Side-chain swaps in a nanobody modelled against an anti-sigma factor antagonist

A leucine on a target helix, touched by both CDR1 and CDR2 of the starting nanobody, marked the middle of the site. The target was an anti-sigma factor antagonist from Bacteroidota, or possibly one domain of it. All structures and outcomes described here were computed, and none was tested experimentally.

Target: MKFTHYVEKDVSIVALEGNLLGEADSQPTLEFIQNQIGEGHKHFVLNLSLLKYVNSTGLSVLLTTLSKSRNAGGDLVLVNIPEQLRQLLQITKLIDVFTEYSSDKEGIDKFS

Starting nanobody: EVQLVESGGGLVQAGGSLRLSCVASGITISDHIFAWYRQPPGNERDWVATIFRDLTSYADSVKGRFTVSRDNAKNTLYLQMNSLEPEDTATYYCWDINTKIWGQGTLVTVSS

Backbone model:
């Protein structure tokens, strides 16, 4: 898995691409988000438009980033949840812990 | 080897309270998604609650009466059940969603 990022209006936007299958795939992304929190950024948009595959360990990674953002006094929203992840969130009954938007702009505006 | 052991079930009168425990071994609970399910006699397993770190979700039938929590130091999950009703009678299971391991269950009987 790889990611790109930018900051706009003090919101960190992280676009994920490829497979989200666990710690090996996600460790650089988790370290990046943790470093952003350490720099004082606490509002995140995760853009999932280019994710191909996600499993339950990958879901745990997303939940960890949400928990860390909220513990820092911020929040994290998702853009374009892929169908596989939506089904996993429904099976785990965690669909309602995330807020979803259709674009980075809508996600950024949530924090304005 | 991952094992989950539920305990704390028993007979309780309607309106009473009970706390169930799920002790995990072979894993660290903070990194896994856990759920409580219940199986009423002669019925399928029904979802009760899900927990990951500080994130929780509840079935509508138990909201406001049941609380799921965790103690990382004891590697234990809890289900606090208040205002019990006869319809809460079931075998209660904890489930590690990441490993797909179930506990053996603990029976709760709520009498009128």
């Amino acid at each position: 898995m790889k990611f790109t990022h930018y900051v706009e209006k003090d919101v960190s936007i992280v676009a994920l691409e490829g497979n989200l299958l666990g710690e090996a795939d996600s460790q650089p992304t988790l370290e990046f988000i943790q470093n952003q929190i350490g720099e004082g950024h606490k509002h995140f948009v995760l853009n999932l438009s280019l994710l191909k595959y996600v499993n339950s360990t990958g879901l745990s990674v997303l939940l960890t980033t949400l928990s860390k953002s909220r513990n820092a006094g911020g929040d994290l929203v998702l853009v374009n949840i892929p169908e596989q992840l939506r089904q996993l969130l429904q099976i785990t009954k965690l669909i309602d812990v995330f807020t979803e938007y259709s674009s980075d702009k809508e996600g950024i505006d949530k924090f304005s | 080897e991952v094992q989950l052991v539920e305990s704390g079930g028993g007979l309780v009168q309607a309106g009473g309270s009970l706390r169930l425990s799920c002790v995990a071994s072979g894993i660290t609970i903070s990194d896994h998604i856990f759920a409580w399910y219940r199986q009423p006699p002669g019925n399928e397993r029904d979802w009760v609650a899900t927990i990951f770190r500080d994130l929780t979700s509840y079935a509508d039938s138990v909201k406001g009466r049941f609380t799921v929590s965790r103690d990382n130091a004891k590697n234990t999950l809890y289900l606090q059940m208040n205002s019990l009703e006869p319809e809460d009678t079931a075998t209660y299971y904890c489930w590690d969603i990441n490993t797909k391991i179930w506990g053996q269950g603990t029976l709760v009987t709520v009498s009128s």

Numbering ran sequentially along each chain and followed no antibody scheme. That central leucine was target Leu63, and beside its helix lay a second patch around Thr92, Lys93 and Leu94. Each round altered the template, meaning the best design so far.

The first swap, p.Phe52Ile in CDR2, raised predicted binding. Phe52 had packed against target Ser60, Leu63 and Thr64, and the isoleucine kept Ser60 and Leu63. Binder Arg53 took up Thr64, binder Leu55 reached target Ser67, and the backbone of binder Asp31 gained a hydrogen bond to Ser60. The smaller side chain may have let its neighbours settle against the helix. This variant became the template.

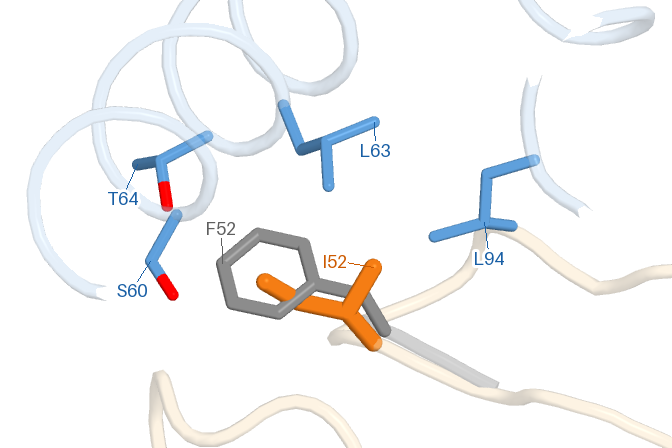
The p.Phe52Ile swap near target Ser60, Leu63, Thr64 and Leu94, with the old side chain gray, the new one orange and target residues blue. Throughout, dashed lines are the polar contacts of just the one model drawn; some don't hold up in repeat predictions, and the text doesn't count them.

The p.Asp54Gly mutant, also in CDR2, looked like a step backward in the model. Asp54 had hydrogen-bonded to target Ser67, which glycine only grazed. Losing that bond, and perhaps loosening the loop, could account for the decline. Asp54 was retained.

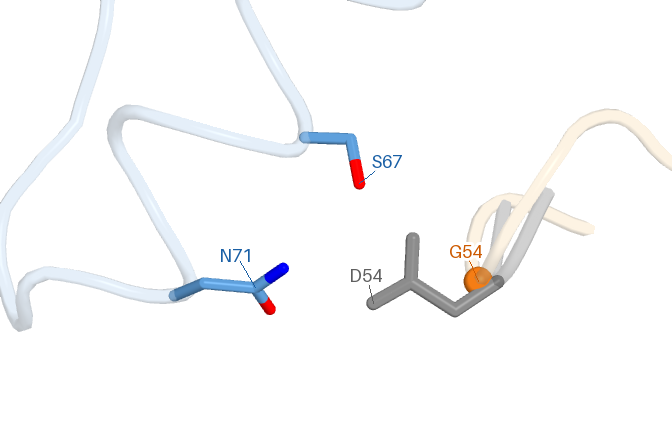
The p.Asp54Gly swap beside target Ser67 and Asn71.

With p.Asp54Asn, the complex was predicted to be less tight than the template's. Asparagine kept the bond to target Ser67 and added one to Asn71, while binder Ile33 gained contact with target Ser60. These contacts did not explain the loss, though aspartate's charge may have mattered. The swap was dropped.

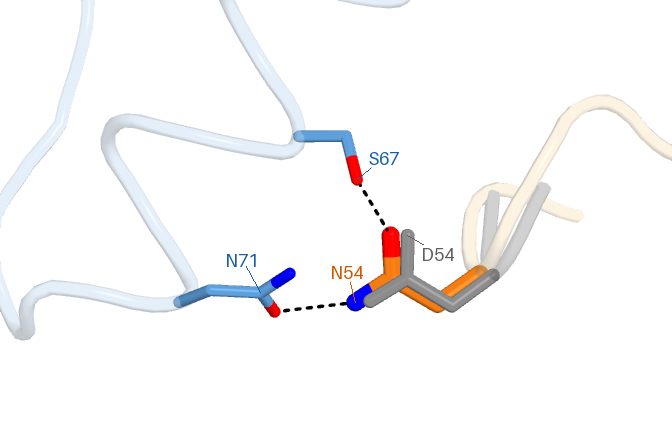
The p.Asp54Asn swap with target Ser67 and Asn71.

On p.Asp54Tyr, predicted binding fell steeply and the template stood. Where aspartate had bonded to target Ser67, the tyrosine variant could not be placed reliably at all. Together, the swaps at this position suggested a preference for a short, acidic side chain.

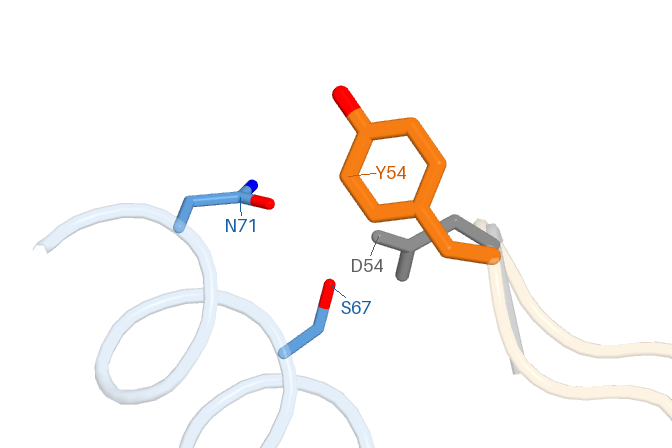
The p.Asp54Tyr swap, shown with target Ser67 and Asn71.

The double mutant carrying p.Arg53Ser in CDR2 and p.Ile97Arg in CDR3 came out worse in the model. Ser53 exchanged arginine's packing on target Thr64 and Ser67 for a hydrogen bond to Ser67. Arg97 still lay against target Thr92 and added a bond to Ser56. Among other shifts, binder Asn98 lost its bond to the Ser56 backbone and binder Ile52 moved from target Ser60 to Leu94. Neither swap could be blamed alone, and neither was kept.

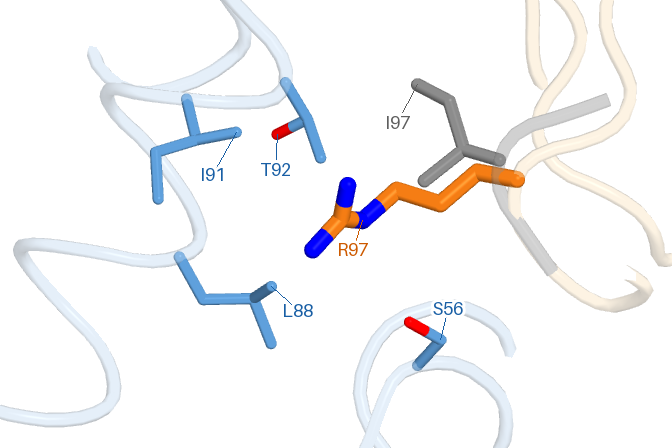
The p.Ile97Arg swap among target Ser56, Leu88, Ile91 and Thr92.

The p.Asn98Asp variant, in CDR3, was predicted to bind far less tightly than the template and was discarded. Asn98 had hydrogen-bonded to target Ser60 and the backbone of Ser56, but with aspartate no dependable pose emerged. The carboxylate cannot donate hydrogen bonds as the amide can, and its charge may have been costly to bury.

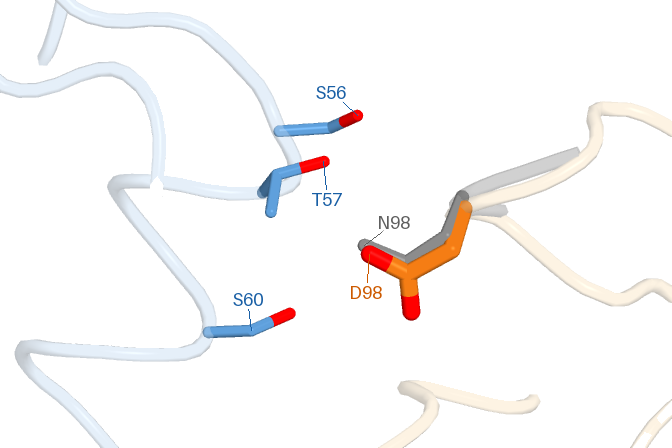
The p.Asn98Asp variant laid onto the earlier design's pose, with target Ser56, Thr57 and Ser60.

For p.Ser57Arg in CDR2, computed binding went sharply down. Serine had bonded to the backbone of target Lys93. Arginine gave this up, packing on target Leu94 and Val97 and forming a salt bridge with Asp96, while binder Leu55 and Asn98 lost their contacts with target Val97 and Ser56, respectively. The salt bridge apparently could not replace a short link to the main chain, and Ser57 stayed.

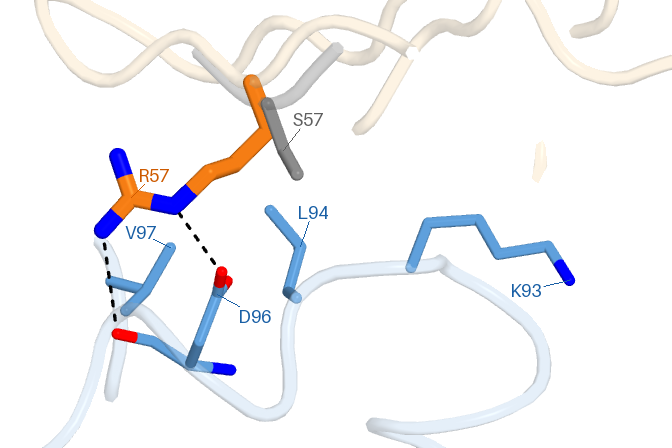
The p.Ser57Arg swap near target Lys93, Leu94, Asp96 and Val97.

The p.Ile97His mutant looked like an improvement in the model and became the template. Histidine packed on target Thr92 as isoleucine had, and its backbone gained a hydrogen bond to Ser56. Binder Asn98 let go of the Ser56 backbone, and binder Leu55 of target Val97. A compact polar ring may have suited this partly polar surface, although similar contacts in the Arg97 double mutant had brought no gain.

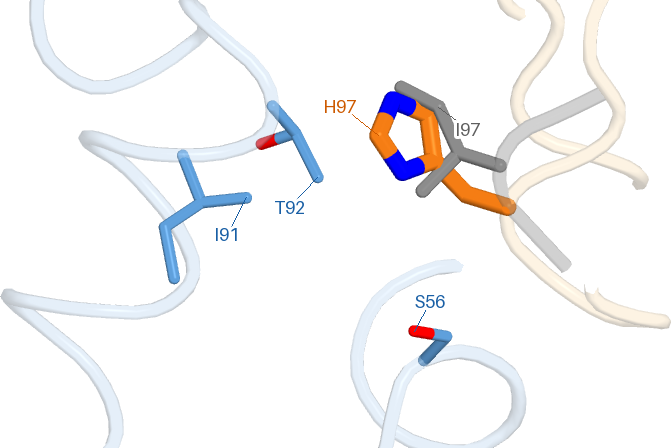
The p.Ile97His swap beside target Ser56, Ile91 and Thr92.

With p.Lys100Thr in CDR3, the modelled complex was much less tight than the template's. Lys100 had hydrogen-bonded to target Ser56, whereas threonine, probably too short, made no lasting contact. Binder His97 picked up a bond to Ser56, but binder Ile33 lost its packing on target Thr92. Lysine was retained.

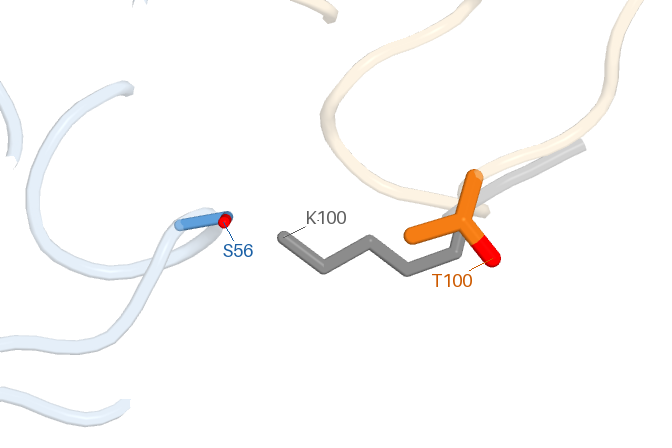
The p.Lys100Thr swap with target Ser56.

After p.Arg53Thr, predicted binding stayed about level. In this template, Arg53 packed on target Thr64 and Ser67 and hydrogen-bonded to Ser67. Threonine preserved the Thr64 packing and the bond, suggesting that neither length nor positive charge was essential here. The template was unchanged.

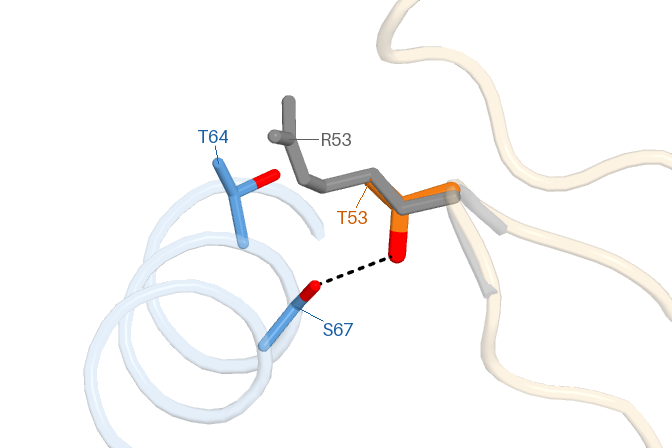
The p.Arg53Thr swap against target Thr64 and Ser67.

The p.Thr50His mutant, in CDR2, looked like a large setback in the model and was set aside. Thr50 had bonded to the backbone of target Thr92 while packing on Leu94. Histidine yielded no trustworthy pose, possibly because its ring could not fit so close to the target's main chain.

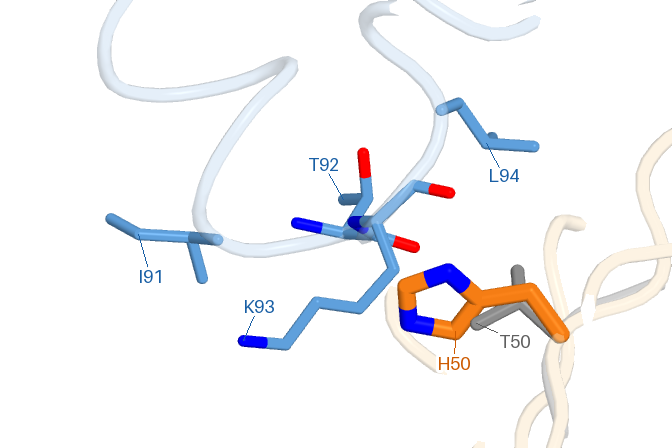
The p.Thr50His variant laid onto the earlier design's pose, with target Ile91, Thr92, Lys93 and Leu94.

The p.Leu55Tyr variant, in CDR2, was expected to bind far more weakly than the template. Tyrosine kept leucine's packing on target Leu63 and Leu66, reached Val97 and bonded to Ser67. Binder Ile33 and Ile52 gained contact with target Leu94, but Ile52 left Ser60. The added contacts did not account for the outcome, though the bulky ring may have displaced its neighbours. The swap was not adopted.

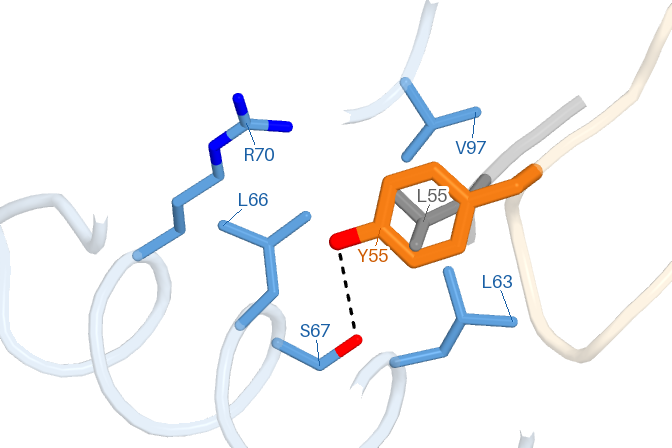
The p.Leu55Tyr swap among target Leu63, Leu66, Ser67, Arg70 and Val97.

With p.Arg53Gln and p.Leu55Ile together, predicted binding went up. Gln53 kept the packing on target Thr64 and Ser67, while its hydrogen bond went to Thr64 instead of Ser67. Ile55 held target Leu63 and Leu66 and added Val97. An amide facing hydroxyl groups and an aliphatic chain on a nonpolar patch both seemed good matches, but their contributions could not be separated. Both entered the template.

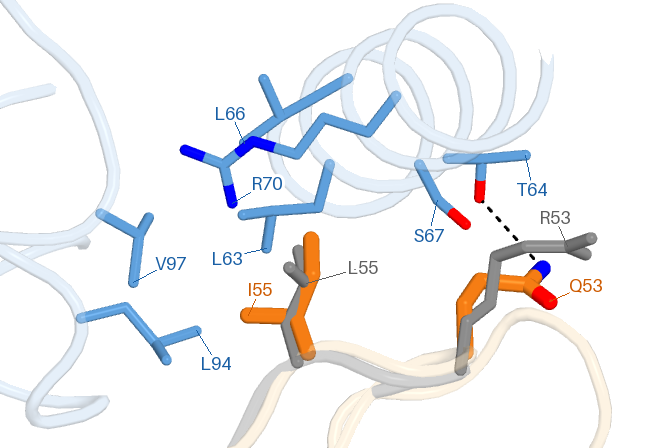
The p.Leu55Ile and p.Arg53Gln swaps with target Leu63, Thr64, Leu66, Ser67, Arg70, Leu94 and Val97.

The mutant combining p.Ile55Val and p.Asn98Ser looked like a long step backward in the model. Valine kept target Leu63 and Val97 but lost Leu66, and serine gave up the bond to target Ser60, merely brushing Ser56. Binder Ile33 also lost Leu63, and binder Gln53 its packing on Thr64 and Ser67. Either shortened side chain, or both, could have loosened the interface. Neither was carried forward.

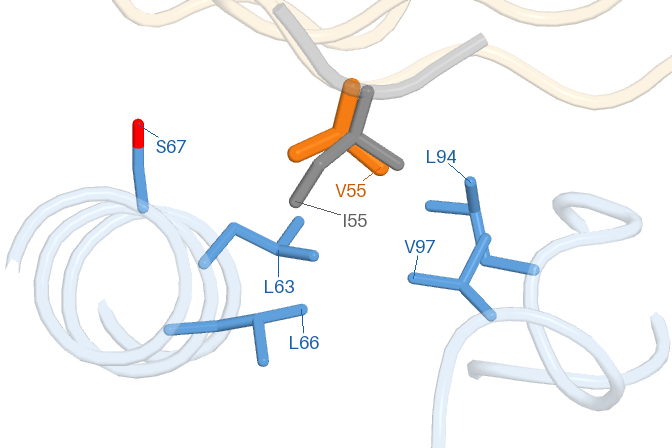
The p.Ile55Val swap near target Leu63, Leu66, Ser67, Leu94 and Val97.

With p.Asp31Thr in CDR1 and p.Thr50Ile, the predicted complex was far weaker than the template's, and no credible pose was found. Asp31 had bonded through its backbone to target Ser60 while lying near the like-charged Glu23. Any relief of that repulsion came alongside loss of the Thr50 hydroxyl that had suited the target Thr92 backbone. The effects were inseparable, and both swaps were dropped.

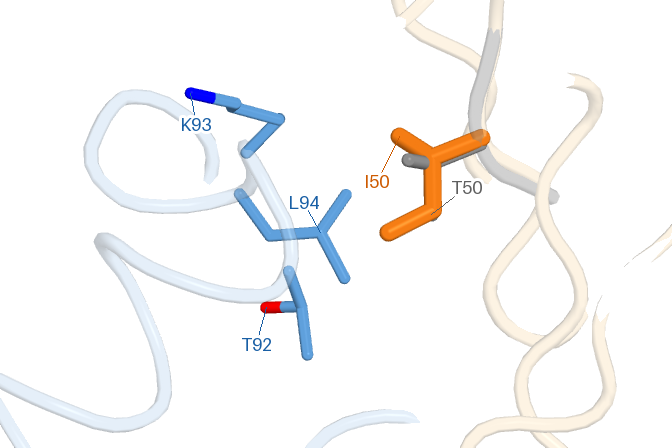
The p.Thr50Ile swap, with the variant laid onto the earlier design's pose near target Thr92, Lys93 and Leu94.

For p.Thr50Phe, computed binding dropped heavily, and the template stood. Threonine's bond to target Thr92 and packing on Leu94 again gave way to an undetermined pose. Every replacement at this position had been larger and lacked the hydroxyl, so size, bonding or both may have been responsible.

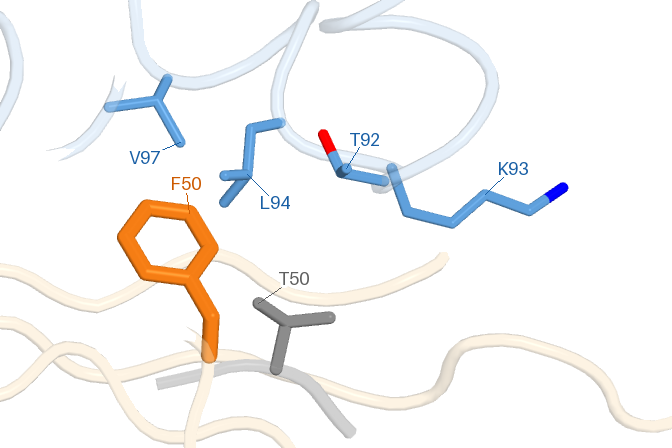
The p.Thr50Phe swap, shown with target Thr92, Lys93, Leu94 and Val97.

The best design overall carried p.Phe52Ile, p.Arg53Gln, p.Leu55Ile and p.Ile97His. It was predicted to bind far better than the starting nanobody, with a confidently modelled interface.

Final nanobody: EVQLVESGGGLVQAGGSLRLSCVASGITISDHIFAWYRQPPGNERDWVATIIQDITSYADSVKGRFTVSRDNAKNTLYLQMNSLEPEDTATYYCWDHNTKIWGQGTLVTVSS

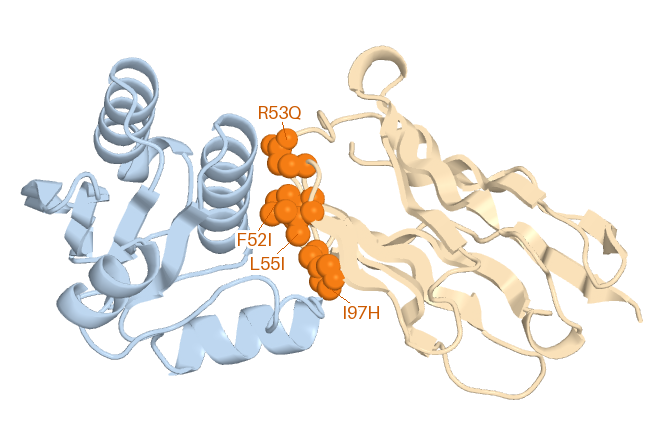
The whole final complex, with the target pale blue, the binder pale orange and side chains that differ from the start as orange spheres.

The predictions favored medium-sized aliphatic side chains around target Leu63, supplied by binder Ile33, Ile52 and Ile55, the last also covering target Leu66 and Val97. Small hydroxyl residues were preferred at binder positions 50 and 57, bonding to the backbone of target Thr92 and Lys93 near the packing of framework Trp47. Along the helix's polar residues, the models favored binder Asp54 at target Ser67, Asn98 at Ser60 and Lys100 within reach of Ser56. Histidine suited binder position 97 against target Ile91 and Thr92, while position 53 accepted arginine, threonine or glutamine.

The predictions disfavored aromatic rings at binder positions 50, 52, 54 and 55, arginine at 57, a short side chain at 100, and exchanging acid for amide at 54 or the reverse at 98. Extra contacts often accompanied weaker predicted binding, so a close fit that preserved the existing hydrogen bonds to the Thr92 and Lys93 backbone appeared to be the better guide.